Researcher: The target is coenzyme PQQ synthesis protein D (PqqD) from Micrococcaceae: MRKNTTRTVEAGDVFQPSPKITFNVDDDGVTVFDARGGTYWRGNATAADVMAAIEQNLQVGDVVDKISESYGVDPHRVRRDVHALIGELQQSGIIRRVSL

The starting nanobody, numbered sequentially rather than by an antibody scheme, is: QVQLQESGGGTVQPGGSLKLSCSAAPENGLRIDLMGWFRQAPGQEREFVAGIDLRTGITYYADSVKGRFTISRDNAMNAVYLQMNSVKAEDTAVYYCAAMALEYTGGSGPATRYWGQGTQVTVSS

Co-folded model of the target and the binder:
Amino acid sequence: MRKNTTRTVEAGDVFQPSPKITFNVDDDGVTVFDARGGTYWRGNATAADVMAAIEQNLQVGDVVDKISESYGVDPHRVRRDVHALIGELQQSGIIRRVSL
Amino acid sequence: QVQLQESGGGTVQPGGSLKLSCSAAPENGLRIDLMGWFRQAPGQEREFVAGIDLRTGITYYADSVKGRFTISRDNAMNAVYLQMNSVKAEDTAVYYCAAMALEYTGGSGPATRYWGQGTQVTVSS
């Protein structure tokens, strides 16, 4: 059983932006720039809200609750989408898990 | 598709200055979010030099050029400029203008990078 190696996103996890990442929120979402690699990533309004919550050091479960309340959407659906987005952001090197 | 036209390359002495220019011609209403410069020396990977967000004017620099190079924009001309001051031998490279534009899908993801043909900068005594 190799659960510790999968990097599965869990409700109790806390993430933070990676070093040297700059992001900017605009009317349509968020843009992210990584100065070391010169890479550019763009997210929608939901991604902007997730990035803002991550910057506040919220647990993933709290991020899900905050977004579900803000949009009036079923928390189970929001959880799935937020967990997938956080996984993508982690794989792209934009955010990283905080160890406890 | 984005067509990019660089100019201003050439030979410059160490400690000297040079200004590069790039204009962009995007096709099909493609919105360019960021323009900038990369460089590639022989046998090296293309590396980021400087960039500017075309909506906000926020600038980005590689550590190796901070304080020596300045990127600027002219949105009316759809152009960006790289002022290279206090140049060093290690600045010798082909400089590529780059544009970064998002797909029209409306989703999240990395921007597509479009490249110019490059302009040679040579720092030589």

Modeller: Every structure and outcome here is a computed prediction, not a measurement.

Researcher: The first mutant is L102D. In the binder's CDR3, Leu102 rests against target Arg42. What does an acid do there?

Modeller: Computed binding goes down, and no reliable pose emerges. Aspartate could pair with arginine in principle, but this position probably needs nonpolar contact with the arginine's long stem.

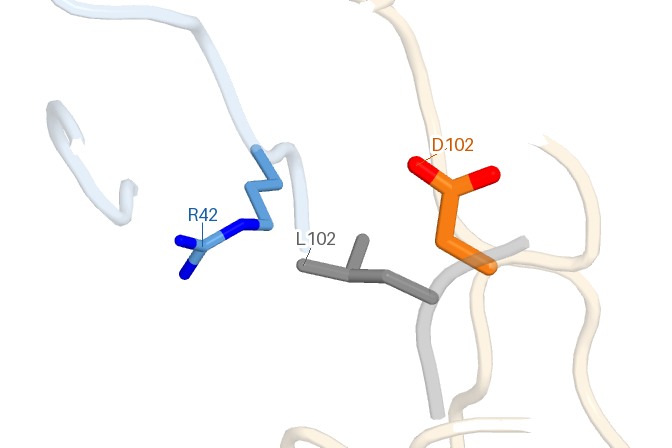
L102D beside target Arg42, with the old side chain gray, the new one orange and target residues blue. These views use one predicted model apiece and draw its polar contacts as dashes; the text counts only contacts that most of the models share.

Researcher: And R31I? In CDR1, Arg31 forms a salt bridge with target Asp28 but also lies near target Arg42.

Modeller: Predicted binding is about the same, so Arg31 stays. Isoleucine has no lasting contact, and losing the attraction may be offset by losing the repulsion.

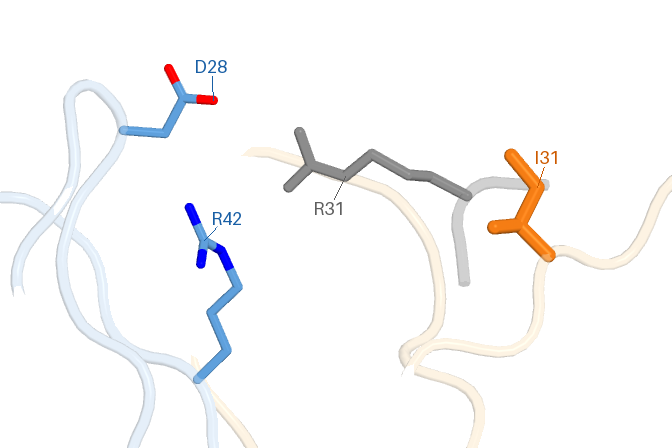
R31I with target Asp28 and Arg42.

Researcher: G109Y replaces a CDR3 glycine whose backbone hydrogen-bonds to that of target Arg42.

Modeller: The calculation disfavors it and cannot place the binder with confidence. A backbone so close to the target's strand probably leaves no room for a ring.

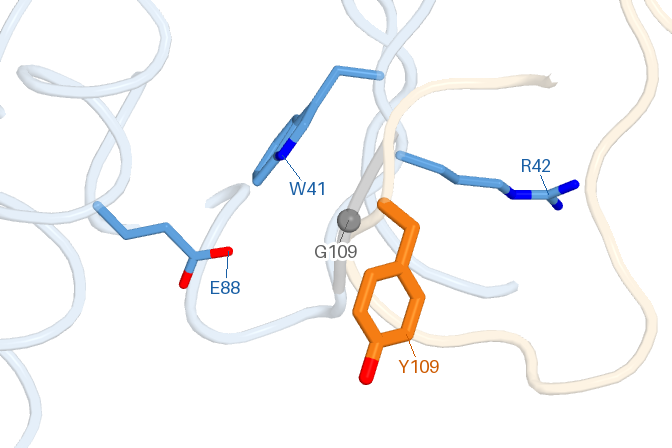
G109Y with target Trp41, Arg42 and Glu88.

Researcher: What about L102D/G109F/R113G? Leu102 and Gly109 meet target Arg42, while Arg113, also in CDR3, grazes target Gly37 and Gly38.

Modeller: This mutant is predicted to bind more weakly, with no dependable pose. L102D is unfavorable alone, but each replacement's share here is unknown.

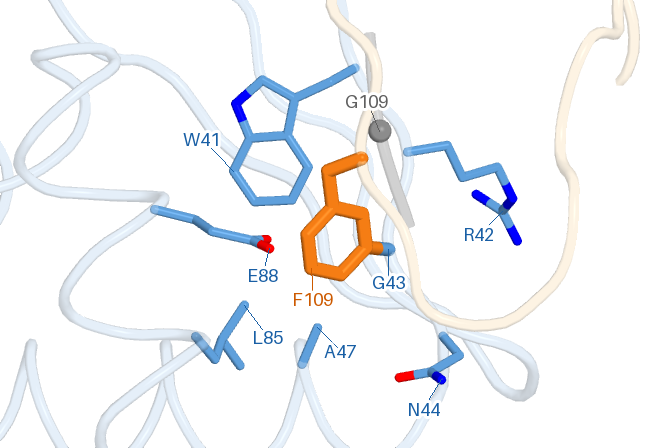
G109F with target residues including Trp41, Arg42 and Leu85.

Researcher: T105S/G107Y/S108G also changes CDR3. Thr105 has no steady partner, Gly107 brushes target Arg42, and Ser108 lies against target Trp41 and hydrogen-bonds to the backbone of target Asn44.

Modeller: Computed binding goes up, and this becomes the working design. Tyr107 pairs its backbone with that of target Asn44, lies against the target's helical residues Thr46, Asp81 and Leu85, and hydrogen-bonds to Asp81. Gly108 touches the target only lightly, and Ser105 remains free. Reaching the helices plausibly explains the gain, though the replacements are not separated.

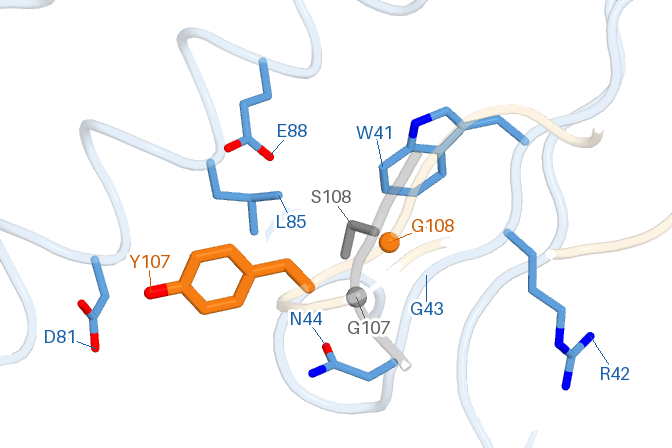
G107Y and S108G, superimposed, with target residues including Trp41, Asn44, Asp81 and Leu85.

Researcher: Binder Arg113 now hydrogen-bonds to the backbone of target Gly37. How does R113L fare?

Modeller: It is predicted to destabilize the complex greatly, leaving the pose unresolved. Leucine's side chain cannot donate a hydrogen bond, which suggests that this polar contact anchors the loop.

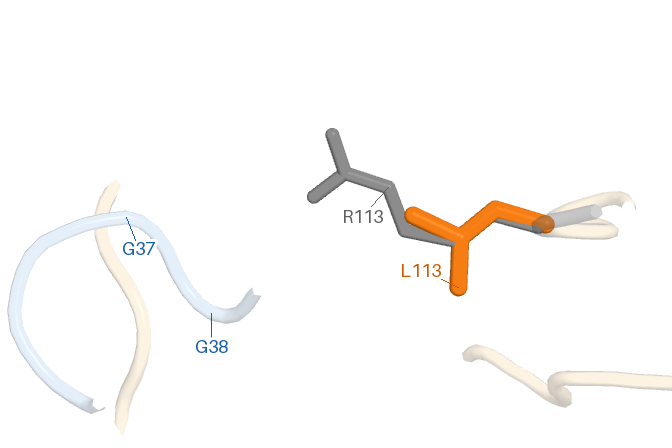
R113L, superimposed, with target Gly37 and Gly38.

Researcher: D33N removes a charge from CDR1, where Asp33 leans on target Tyr40.

Modeller: Computed binding hardly moves, and Asp33 is retained. Asparagine meets the same ring, so shape seems to matter more than charge at this stage.

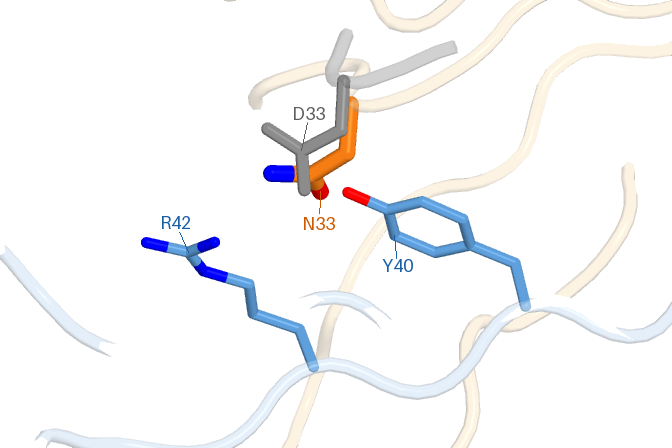
D33N with target Tyr40 and Arg42.

Researcher: Its neighbor Leu34 sits against target Phe33 and Tyr40. What happens with L34Y?

Modeller: The mutant is predicted to bind more weakly, and its placement is uncertain. Tyrosine may be too large or too polar for the space beside those two rings.

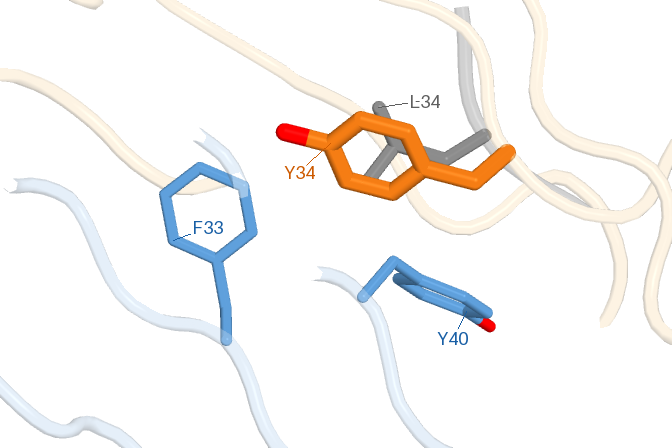
L34Y with target Phe33 and Tyr40.

Researcher: Y107L replaces the tyrosine that contacts target Asn44, Thr46, Asp81 and Leu85.

Modeller: The calculation has no clear preference, so Tyr107 stays. Leucine keeps the backbone bond to Asn44 and covers the same patch without hydrogen-bonding to Asp81. Filling that surface apparently counts for more than the hydroxyl.

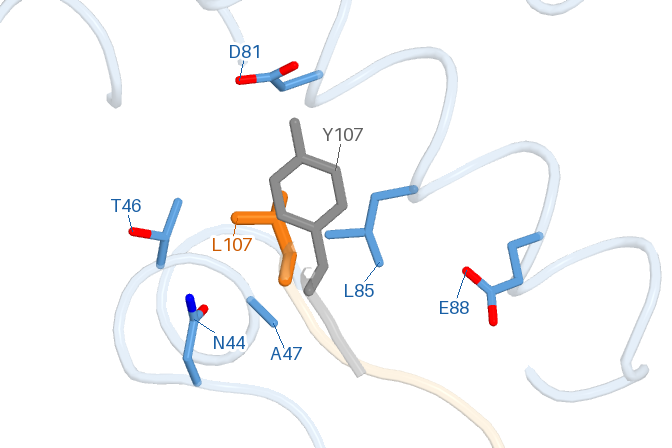
Y107L with target residues including Asn44, Thr46, Asp81 and Leu85.

Researcher: And P110L? In CDR3, Pro110 lies against target Trp41.

Modeller: It is predicted to stabilize the complex and joins the working design. Leucine still meets Trp41, while hydrogen bonds appear from binder Tyr60 to target Asn24 and from binder Arg113 to the backbone of target Gly38. Releasing proline's constraint may let the loop settle while preserving a hydrophobic contact.

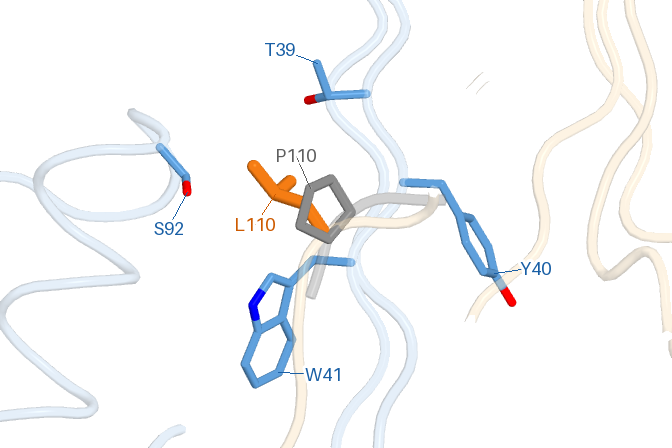
P110L with target Thr39, Tyr40, Trp41 and Ser92.

Researcher: Next is L102T/G106Y/G108Q. Leu102 contacts target Arg42, Gly106 skims target Asn44, and Gly108 lightly touches target Trp41, Arg42, Gly43 and Glu88.

Modeller: Computed binding drops sharply, with no trustworthy pose. Threonine adds polarity at 102 and glutamine may crowd the target's strand, but no single replacement can be blamed.

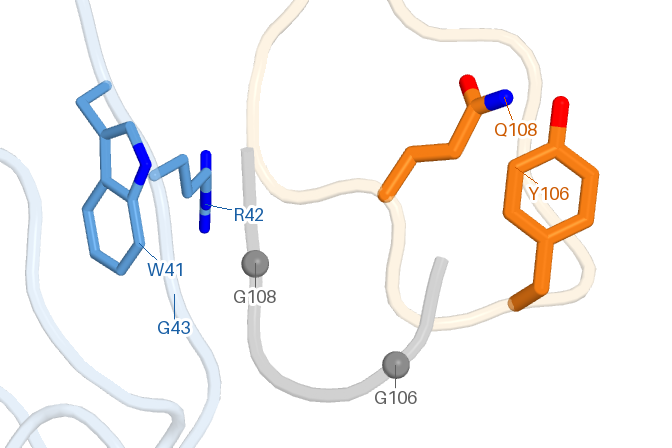
G108Q and G106Y, superimposed, with target Trp41, Arg42 and Gly43.

Researcher: What of R31P/G108R/L110F? Arg31 has no steady contact by now, Gly108 skirts that same strand, and Leu110 rests on target Trp41.

Modeller: The calculation strongly disfavors it and finds no convincing arrangement. Both this mutant and the previous one put a long side chain at 108, hinting at limited room, although proline in CDR1 or the ring at 110 could also be responsible.

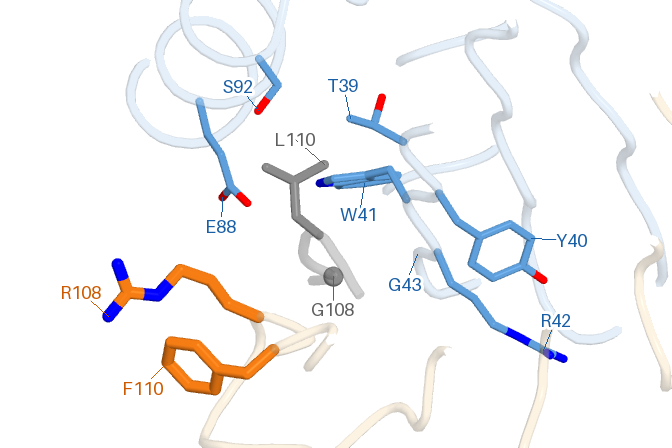
G108R and L110F, superimposed, with target residues including Trp41, Glu88 and Ser92.

Researcher: What does G106Y do alone, given the glycine's slight contact with target Asn44?

Modeller: Predicted binding is essentially unchanged, and Gly106 remains. Tyrosine also only grazes Asn44. That points toward L102T, G108Q or a combined effect as the cause of the earlier triple mutant's loss.

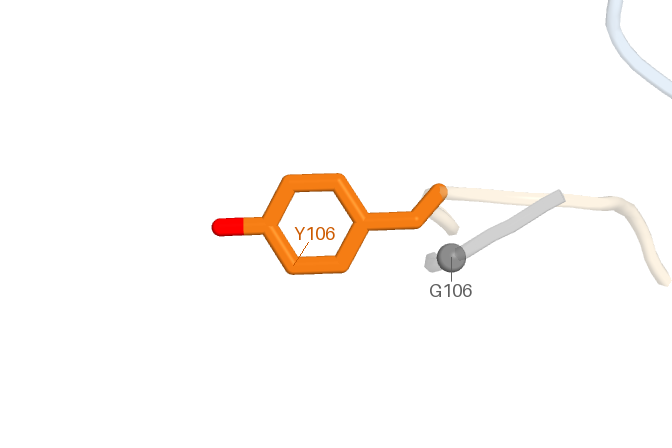
G106Y, with no target residue near enough to draw.

Researcher: L102V shortens the side chain that lies on target Arg42.

Modeller: This mutant is predicted to bind more tightly and becomes the working design. Valine contacts both target Tyr40 and Arg42, and binder Tyr104 now reaches target Asn44. A compact nonpolar group seems to fit best, which is consistent with the losses in mutants carrying aspartate or threonine here.

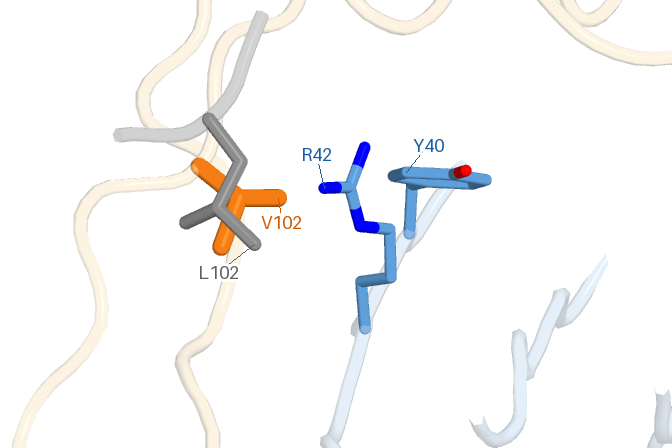
L102V with target Tyr40 and Arg42.

Researcher: And A101V next door, where the alanine has no regular contact with the target?

Modeller: Computed binding stays level, so Ala101 is kept. Valine finds no partner either. Binder Met100 settles against target Tyr40, apparently without enough benefit to matter.

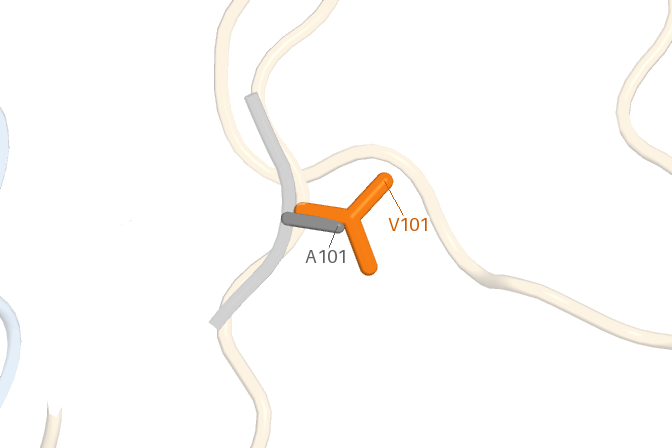
A101V, with no target residue within drawing range.

Researcher: D53S/M100L/E103D spans two loops. In CDR2, Asp53 hydrogen-bonds to target Tyr40. In CDR3, Met100 just reaches target Gly38 and Tyr40, and Glu103 has no steady partner.

Modeller: The calculation favors it, and all three replacements enter the working design. Leu100 lies against Tyr40, Ser53 and Asp103 make no lasting contact, and binder Tyr104 loses its packing against target Asn44. Better nonpolar cover of Tyr40 may outweigh the lost hydrogen bond, but the credit belongs to the set.

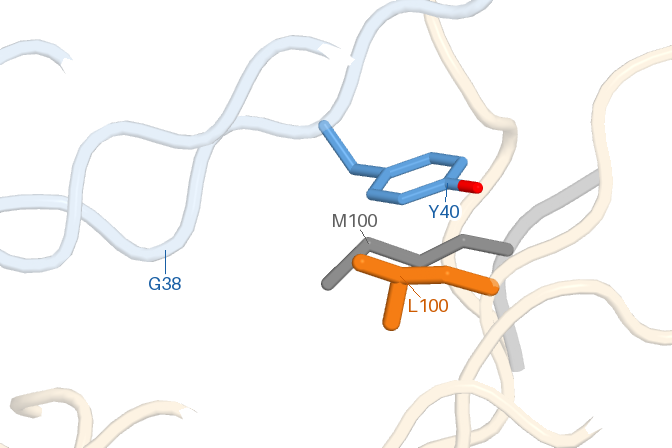
M100L with target Gly38 and Tyr40.

Researcher: R55E reverses a charge in CDR2, where Arg55 now only brushes target Asp26 and Asp28.

Modeller: There is little change in predicted binding, and Arg55 stays. Glutamate makes no steady contact, while binder Arg31 comes near target Arg42. Position 55 is probably too loosely engaged for its charge to count much.

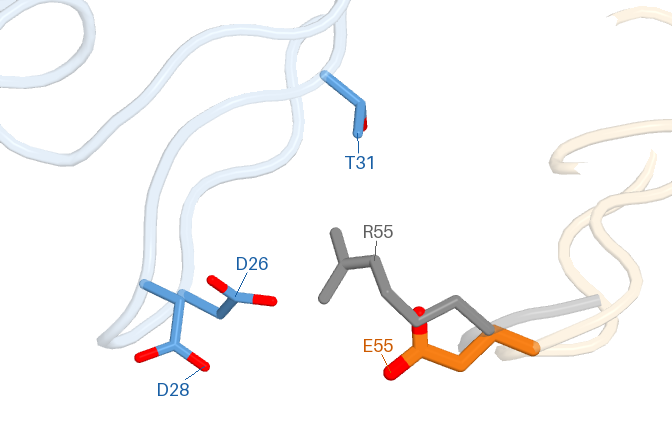
R55E with target Asp26, Asp28 and Thr31.

Researcher: L34N puts an amide where leucine meets target Phe33 and Tyr40.

Modeller: It is predicted to destabilize the complex, so Leu34 stays. Asparagine hydrogen-bonds to target Thr31 and Tyr40, and the binder shifts. Its Arg31 regains the salt bridge to target Asp28, and its Met35 and Phe38 reach Tyr40, but its Asp33, Phe38 and Phe48 lose their packing against target Tyr40, Gly38 and Ala35, respectively. The new polar bonds seem a poor trade for leucine's hydrophobic fit.

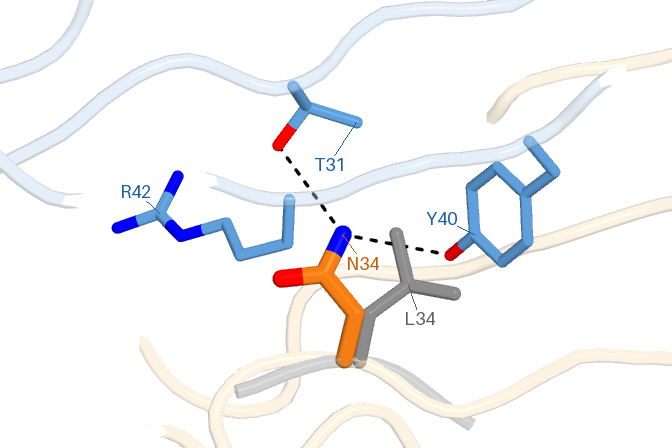
L34N, superimposed, with target Thr31, Tyr40 and Arg42.

Researcher: Which design is best overall?

Modeller: The one carrying D53S/M100L/L102V/E103D/T105S/G107Y/S108G/P110L. It is predicted to bind far more tightly than the starting nanobody, with moderate confidence in the interface. Its sequence is: QVQLQESGGGTVQPGGSLKLSCSAAPENGLRIDLMGWFRQAPGQEREFVAGISLRTGITYYADSVKGRFTISRDNAMNAVYLQMNSVKAEDTAVYYCAALAVDYSGYGGLATRYWGQGTQVTVSS

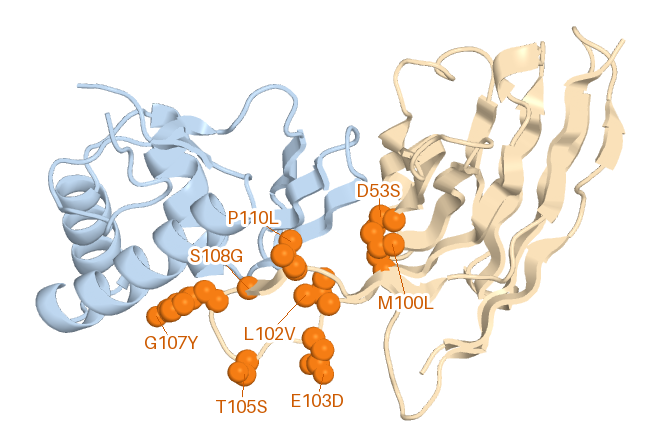
The final complex, with the target pale blue, the binder pale orange and side chains that differ from the start as orange spheres.

Researcher: What does this target want from a binder?

Modeller: The predictions favor a CDR3 that runs along the target's strand, with binder residues 111, 109 and 107 bonding backbone to backbone with target Tyr40, Arg42 and Asn44. Around those bonds they favor nonpolar side chains of the proper size: Leu34, Leu100 and Val102 around target Tyr40, Leu110 on target Trp41, and tyrosine or leucine at 107 against the helices. Binder Phe48 and Tyr60 help cover target Phe33, and Arg113 holds the backbone of target Gly37 and Gly38.

They disfavor an acid at binder position 102, tyrosine or asparagine at 34, a ring in place of Gly109, leucine at 113 and, less certainly, long side chains at 108. Single charge changes at 31, 33 and 55 make little computed difference, so the predictions put close packing and backbone hydrogen bonds ahead of charge matching.